# Reading a nanobody's interface with a response regulator

The surface this nanobody covers is a patch of helices and neighbouring loops on a response regulator from Myxococcota. Methionine, leucine, isoleucine, proline and phenylalanine line it, along with a few polar residues.

Target sequence: MRILVVEDQDSIRKMIEALVQARGYSVTAVANGAKAIDVATTDPPKLVLLDLMLPGQYDGFEVCRRLRADPTTRSIPVIIISALDDPDSRAKATDAGANAYYTKPFSPIALLKEIERQVGAG

Starting nanobody (VHH): QVQLVEYGGGSVQAGGYLRLSCVASGSTSSIFTMGWYRQAPGKERELVASIYVGGLTMYADSVKGRFTISRDNAKNTVYLQMNSLKPEDTAVYYCAAFTLDPGAAEYWGQGTQVTVSS

Backbone model:
């Protein structure tokens, strides 16, 4: 069972990868939105952990919108993990099709429980 | 099988500082992250700072630049240095530890009161 982690900061990306791998998931971790879209369409994951603040052409809102627009990826659960905590960012993430929203710093056990819930719901 | 005890809470005036410590005992080698949470009256408990295995630290926006989390592995102790304290920092502060192995578990201290008066 494969999870795609999209996070541009190396140390945070490695920490999330270690957390998710410790629960027995296979992980593909990428540092930008373009790569996230490419990986998700060519090797669809079971779930995406997605940072909103990504460098380059696509921020996390756009990544989420593009995943929902493509039939190959539109049903994949997306959990947001972001430094942005304001109501507008949460609303934009919902409008883009995100399934859950967690701010940094986050509880590791709460995140792992949400992953299990989303994967099990499918 | 992790026990946590907080020290260092108290009362200070706005602009002051406090240093909290959390001493961990038991199966401490299994700890993946330690963090400080706080709960003000009538509010939900919030995670304000965390430190992960490998040394990565993260902070809530409300405390960035004012609070510093650090760890002394030899003493199994995590610290929260709280500078430039504001009345809105008034809360019970809880130390928490999260382990991944053999299974995911959270452990909590009893909490220590921090009161910041204007």
């Amino acid at each position: 069972m494969r999870i795609l982690v999209v996070e541009d900061q190396d140390s945070i990306r490695k920490m999330i990868e270690a957390l998710v791998q410790a629960r027995g998931y296979s992980v593909t971790a990428v540092a930008n939105g373009a790569k996230a879209i490419d990986v998700a369409t060519t090797d669809p994951p079971k779930l995406v952990l997605l940072d909103l603040m990504l460098p380059g052409q696509y921020d996390g809102f756009e990544v989420c919108r593009r995943l929902r627009a493509d039939p190959t990826t539109r049903s994949i659960p997306v959990i947001i993990i972001s430094a942005l905590d304001d109501p507008d960012s949460r609303a934009k993430a919902t409008d883009a099709g995100a399934n859950a929203y967690y701010t940094k710093p986050f509880s590791p056990i709460a995140l792992l429980k949400e992953i299990e819930r989303q994967v099990g719901a499918g | 099988q992790v026990q946590l005890v907080e020290y260092g809470g108290g009362s200070v005036q706005a602009g002051g500082y406090l240093r909290l410590s959390c001493v961990a005992s038991g199966s401490t080698s299994s700890i993946f992250t330690m963090g400080w949470y706080r709960q003000a009256p009538g509010k939900e408990r919030e995670l304000v700072a965390s430190i992960y295995v490998g040394g990565l630290t993260m902070y809530a926006d409300s405390v960035k630049g004012r609070f510093t989390i650090s760890r002394d592995n030899a003493k199994n102790t995590v610290y929260l240095q709280m500078n430039s304290l504001k009345p809105e920092d008034t809360a019970v502060y809880y130390c928490a530890a999260f382990t991944l192995d053999p299974g995911a578990a959270e452990y909590w201290g009893q909490g220590t009161q921090v009161t910041v008066s204007s």

All structures and binding effects here are computed, not measured. Each variant is built on, and compared with, the incumbent, the best design so far. Edits are always in the binder, whose binding loops are CDR1, CDR2 and CDR3. Numbering is sequential along each chain and follows no antibody scheme.

## 1. Position 52

If phenylalanine in place of Tyr52 were the only difference from the incumbent, would binding remain the same?

Prediction: No, it would fall sharply. This CDR2 tyrosine lies against the target's Met15, while the variant has no reliable binding pose. Only a hydroxyl is removed, which suggests that group matters, though the starting contacts do not show why.

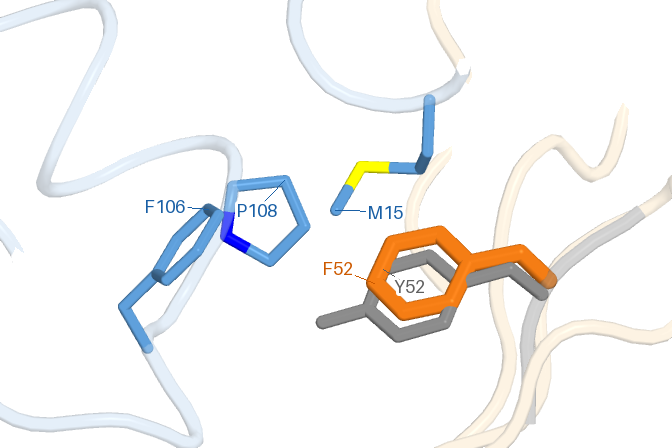
Phenylalanine (orange) in place of Tyr52 (gray), with the target's Met15, Phe106 and Pro108 (blue). Here and below, any dashes link polar atoms that lie close in one sampled model; only those that persist from model to model count as bonds in the text.

## 2. Position 100

Would glycine in place of Leu100 hurt the binder's grip?

Prediction: Yes, it would weaken binding greatly. From CDR3, leucine covers the target's Leu19 and Ala22. With glycine, no convincing pose emerges, probably because that nonpolar cover disappears and the loop becomes floppier.

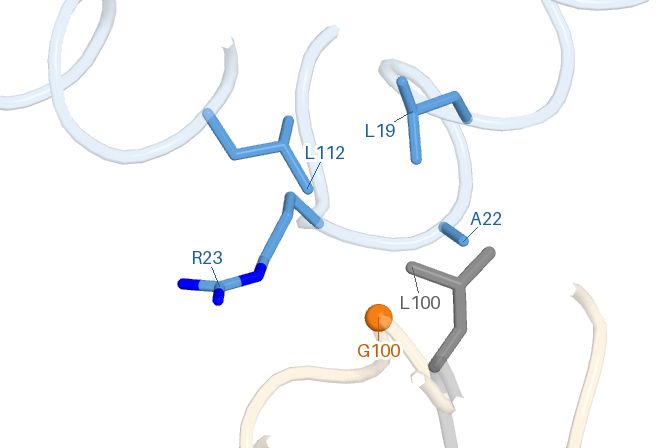
Glycine in place of Leu100, with the target's Leu19, Ala22, Arg23 and Leu112.

## 3. Positions 56 and 98

Does the variant with isoleucine in place of both Leu56 and Phe98 improve binding?

Prediction: No, it is a major regression. Leu56 in CDR2 meets the target's Ser11, Ile12 and Met15, and Phe98 in CDR3 meets its Pro108, Ile109 and Leu112. The variant's placement is uncertain. Isoleucine stays hydrophobic but may fit poorly at either site, and neither edit can be blamed individually.

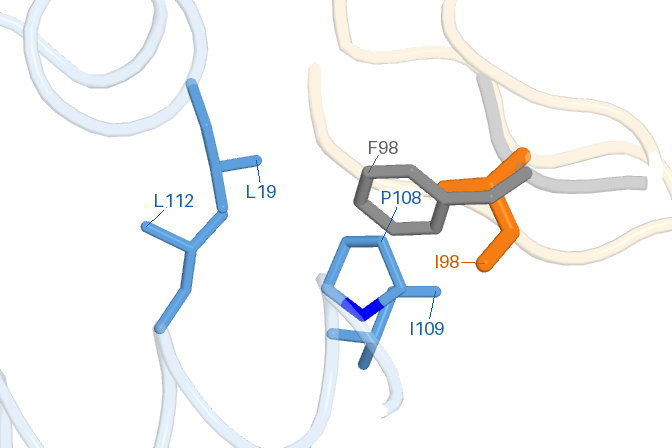
Isoleucine in place of Phe98, with the target's Leu19, Pro108, Ile109 and Leu112.

## 4. Position 56

Is threonine in place of Leu56 an upgrade?

Prediction: No, a steep downgrade. Leucine's contacts with the target's Ser11, Ile12 and Met15 give way to an unresolved pose. Threonine's hydroxyl plausibly suits this mostly greasy spot poorly.

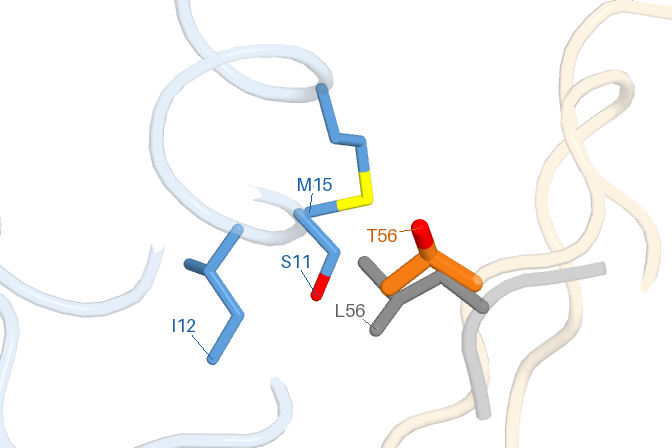
Threonine in place of Leu56, with the target's Ser11, Ile12 and Met15.

## 5. Position 52

Does the variant with histidine in place of Tyr52 hold the target more tightly?

Prediction: Seemingly not; its grip loosens drastically. Tyrosine rests on the target's Met15, whereas histidine yields no dependable pose. As with phenylalanine, a ring alone appears insufficient without tyrosine's reach and hydroxyl.

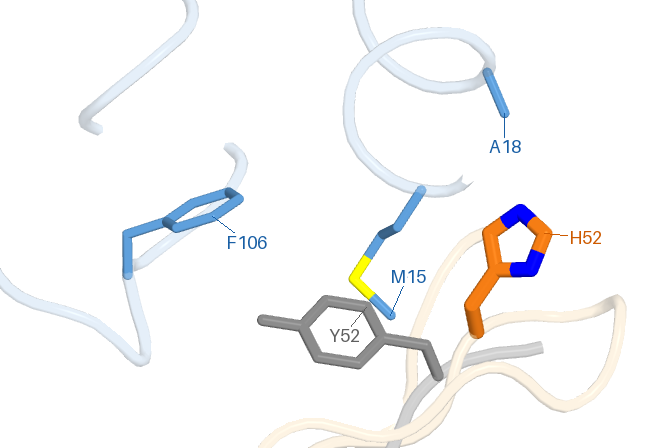
Histidine in place of Tyr52, with the target's Met15, Ala18 and Phe106.

## 6. Position 56

Is alanine in place of Leu56 neutral for binding?

Prediction: No, it is highly detrimental, and the variant cannot be placed with confidence. A lone methyl group is probably too small to cover the target's Ser11, Ile12 and Met15 as leucine does.

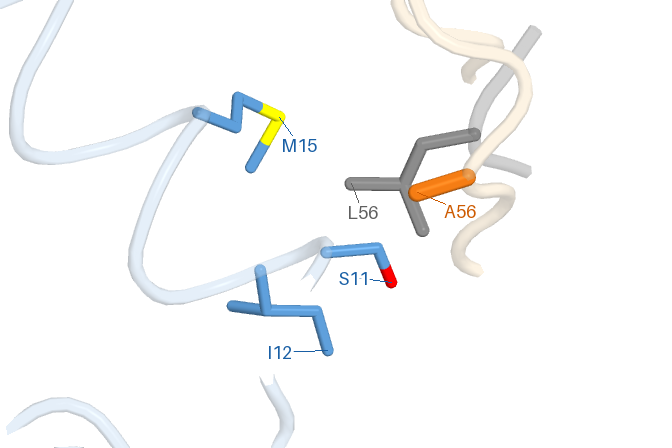
Alanine in place of Leu56, with the target's Ser11, Ile12 and Met15.

## 7. Position 104

If glutamine in place of Ala104 were the only difference, would binding remain the same?

Prediction: No, it would drop substantially. This CDR3 alanine only grazes the target's Arg23 and Ile109, yet glutamine leaves no trustworthy pose. The longer side chain may crowd the interface, though such light contacts cannot establish that.

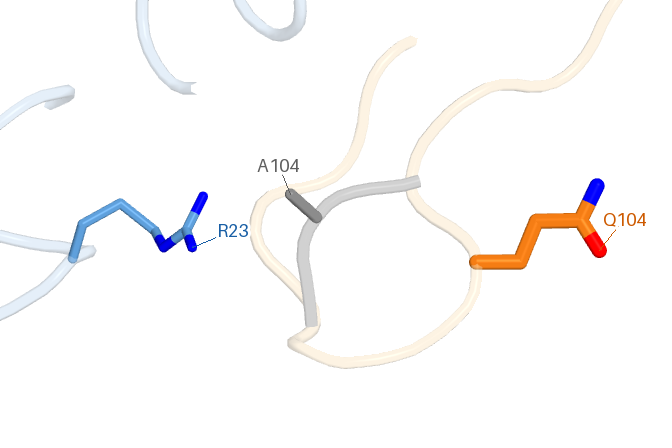
Glutamine in place of Ala104, laid onto the earlier design's pose, with the target's Arg23.

## 8. Position 105

Would valine in place of Ala105 hurt the binder's grip?

Prediction: No, it would improve it, and this variant becomes the incumbent. Neither residue touches the target consistently, so contacts do not explain the gain. Branched valine might steady CDR3.

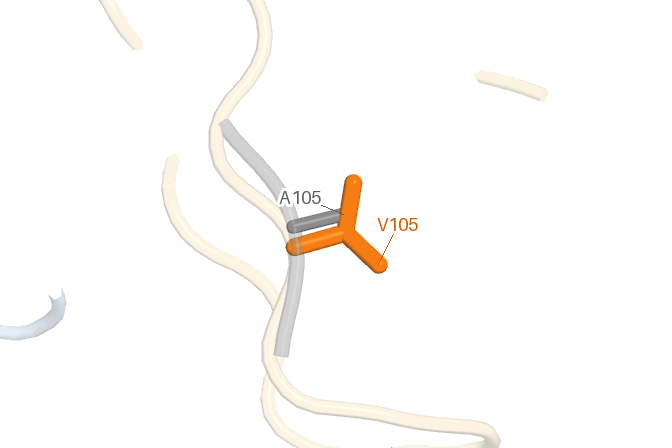
Valine in place of Ala105, with no target residue close enough to draw.

## 9. Positions 53 and 56

Does the variant with serine in place of Val53 and valine in place of Leu56 improve binding?

Prediction: Yes, an improvement, and both CDR2 edits are carried forward. Ser53 brushes the target's Met15, where Val53 had no steady contact. Val56 keeps the target's Ser11 and Met15 but gives up Ile12.

Elsewhere, the binder's Tyr52 gains contact with the target's Phe106 and Pro108 and hydrogen-bonds to the Phe106 backbone, while the binder's Phe32 leaves the target's Ala18. The pair may let tyrosine settle in better, but neither edit earns the credit alone. Valine is bulkier than alanine and lacks threonine's hydroxyl, which could explain the contrast with those variants, though its neighbours differ too.

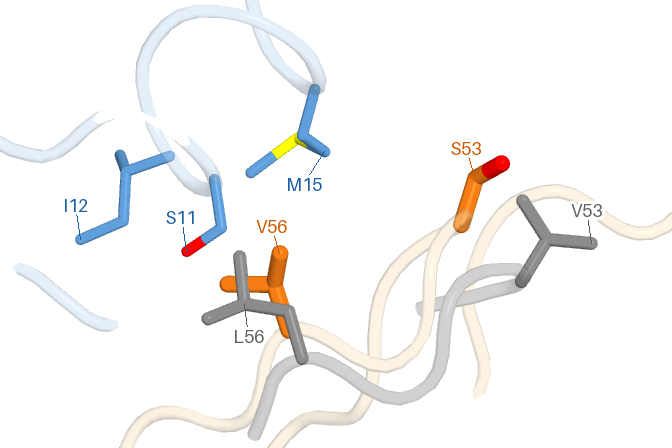
Valine in place of Leu56 and serine in place of Val53, with the target's Ser11, Ile12 and Met15.

## 10. Position 33

Is serine in place of Thr33 an upgrade?

Prediction: Yes, an upgrade, giving a new incumbent. In CDR1, threonine presses against the target's Pro108, which serine only skims. Less contact does not itself explain the gain; shedding a methyl group may make room for neighbouring side chains.

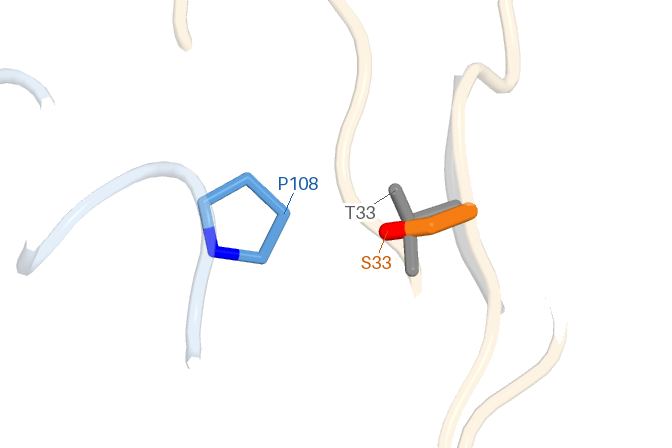
Serine in place of Thr33, with the target's Pro108.

## 11. Position 32

Does the variant with arginine in place of Phe32 hold on more tightly?

Prediction: Seemingly not; its grip loosens severely. The CDR1 phenylalanine sits on the target's Met15 and Leu19, while arginine makes no lasting contact. The binder's Tyr52 also loses its packing and hydrogen bond with the target's Phe106. A charged group likely suits this nonpolar patch badly, and the disruption appears to spread.

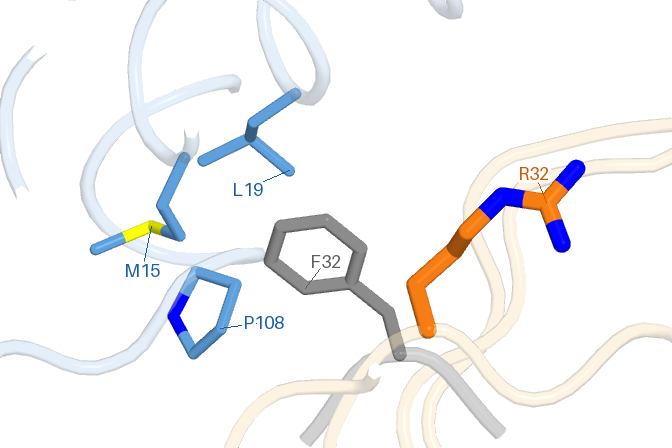
Arginine in place of Phe32, with the target's Met15, Leu19 and Pro108.

## 12. Position 104

Is proline in place of Ala104 neutral for binding?

Prediction: Yes, neutral, so the incumbent stays. Alanine by now rests against the target's Arg23, and proline does likewise. Unlike glutamine, it is compact, which may be why it fits.

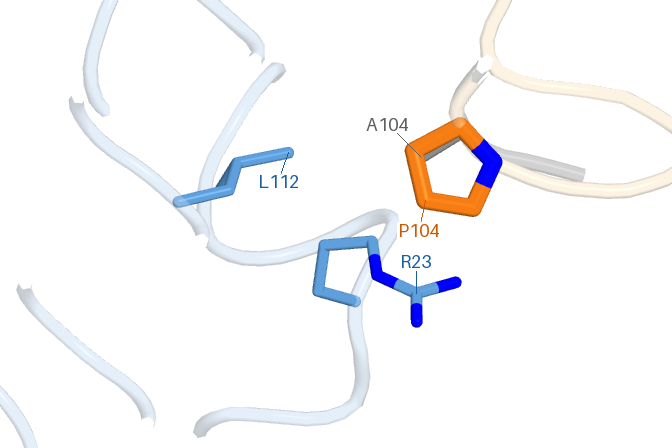
Proline in place of Ala104, with the target's Arg23 and Leu112.

## 13. Position 101

If glycine in place of Asp101 were the only difference, would binding remain the same?

Prediction: Yes, roughly, and the edit is not kept. The CDR3 aspartate has no steady contact, whereas glycine's backbone hydrogen-bonds to the target's Arg23. Meanwhile the binder's Leu100 slips off the target's Leu19, so gain and loss may cancel.

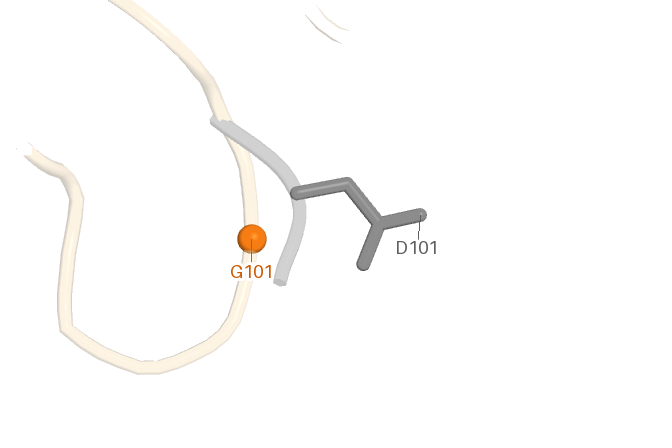
Glycine in place of Asp101, with no target residue close enough to draw.

## 14. Position 53

Would glutamate in place of Ser53 hurt the binder's grip?

Prediction: No, binding should hold steady, leaving the incumbent in place. Serine brushes the target's Met15, and glutamate lightly touches both Met15 and Ala18. The position seems peripheral enough to tolerate a charge.

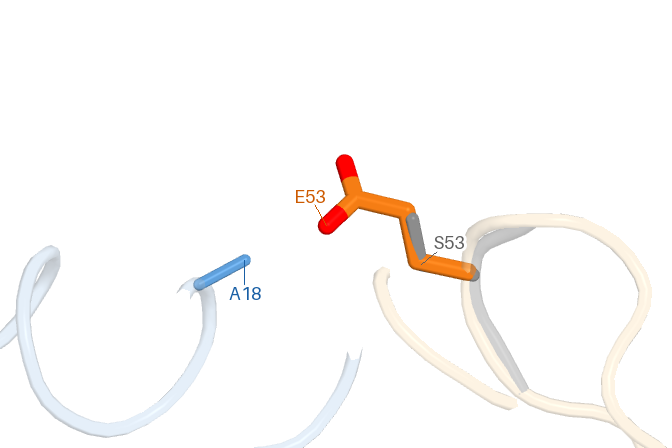
Glutamate in place of Ser53, with the target's Ala18.

## 15. Positions 103 and 104

Does the variant with proline in place of both Gly103 and Ala104 improve binding?

Prediction: No; binding is neither better nor worse, and neither edit is retained. Position 103 stays clear of the target, and position 104 still meets the target's Arg23. Any stiffening of CDR3 brings no evident benefit.

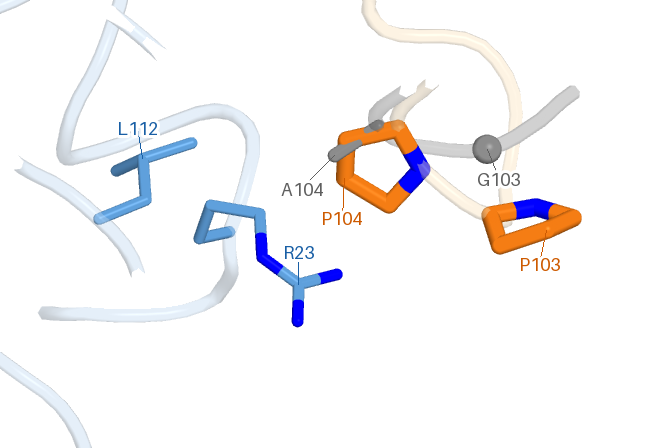
Proline in place of both Gly103 and Ala104, with the target's Arg23 and Leu112.

## 16. Position 106

Is asparagine in place of Glu106 an upgrade?

Prediction: No, more of a sidegrade, so glutamate stays. It leans from CDR3 onto the target's Ile109, while the shorter asparagine just grazes Ser107 and Ile109. The binder's Phe98 also loses the target's Leu112, and its Ala104 loses the target's Arg23. These contacts, like the negative charge, appear dispensable here.

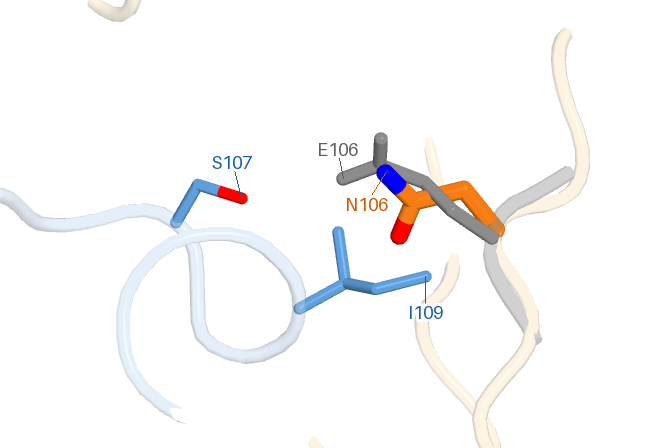
Asparagine in place of Glu106, with the target's Ser107 and Ile109.

## 17. Position 52

Does the variant with valine in place of Tyr52 hold on more tightly?

Prediction: Seemingly not; its grip is far looser. Tyrosine now spans the target's Met15, Phe106 and Pro108 and hydrogen-bonds to the Phe106 backbone. Valine gives no credible pose. All three replacements tried lack the hydroxyl-tipped ring, suggesting that this site needs both packing and a well-placed polar group.

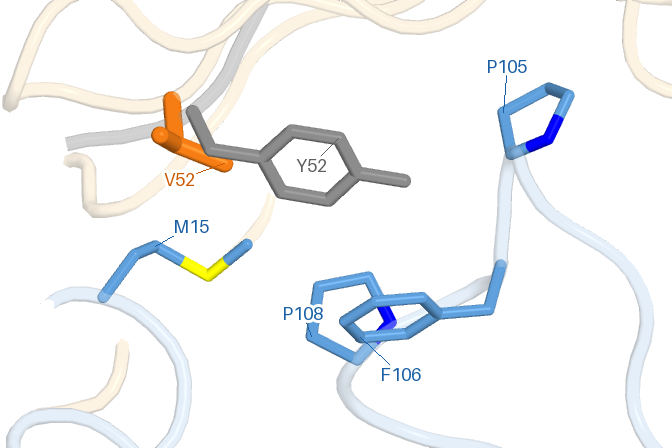
Valine in place of Tyr52, laid onto the earlier design's pose, with the target's Met15, Pro105, Phe106 and Pro108.

## 18. Position 104

Is glycine in place of Ala104 neutral for binding?

Prediction: Yes, neutral, and alanine is retained. Its packing on the target's Arg23 fades to light touches on Arg23 and Ile109. The binder's Phe32 gains the target's Pro108, while its Leu100 loses the target's Leu19. Compactness seems to matter more here than any particular contact, although glutamine was tried on an earlier incumbent.

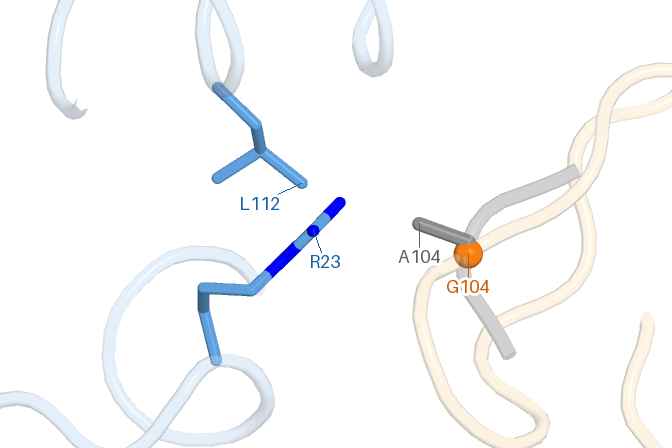
Glycine in place of Ala104, with the target's Arg23 and Leu112.

## 19. Position 59

If aspartate in place of Tyr59 were the only difference, would binding remain the same?

Prediction: Yes, about the same, so the incumbent stands. At this CDR2 position, both residues only skirt the target's Lys104 and Pro105. The nearby lysine apparently offers the new negative charge no useful partnership.

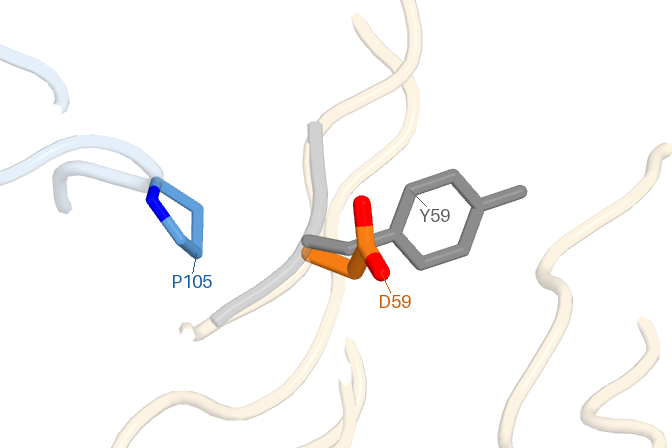
Aspartate in place of Tyr59, with the target's Pro105.

## What this target wants

The best design is variant 10, with serine in place of Thr33 and Val53, and valine in place of Leu56 and Ala105. It is predicted to bind far better than the start, with a confidently modelled interface.

Final sequence: QVQLVEYGGGSVQAGGYLRLSCVASGSTSSIFSMGWYRQAPGKERELVASIYSGGVTMYADSVKGRFTISRDNAKNTVYLQMNSLKPEDTAVYYCAAFTLDPGAVEYWGQGTQVTVSS

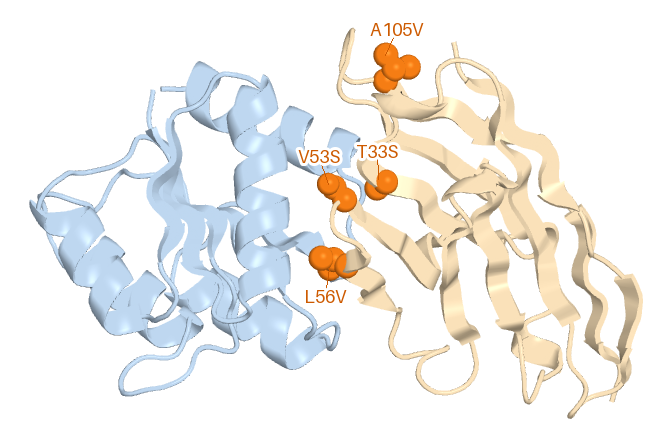
The final complex, with the target pale blue, the binder pale orange and the side chains that differ from the start as orange spheres.

The predictions favor broad hydrophobic cover of the target's helices. The binder's Phe32 lies on the target's Met15 and Leu19, Leu100 on its Leu19 and Ala22, and Phe98 on its Leu19, Pro108, Ile109 and Leu112, though Phe98 was never edited alone. The binder's framework Leu47 and CDR2 Met58, both untested, cover the target's loop around Pro105 and Phe106.

Within that cover, the predictions favor tyrosine at binder position 52, hydrogen-bonded to the target's Phe106 backbone. They also favor a medium-sized nonpolar residue at 56 (valine, paired with serine at 53), serine at 33, valine at 105 and something compact at 104. Binder positions 53, 59, 101, 103 and 106 accept the further edits tried with no predicted gain.

The edits to avoid, by the same predictions, are replacing Tyr52, putting arginine at 32, stripping the side chain from 100, using alanine or threonine at 56, pairing isoleucines at 56 and 98, and lengthening 104 to glutamine.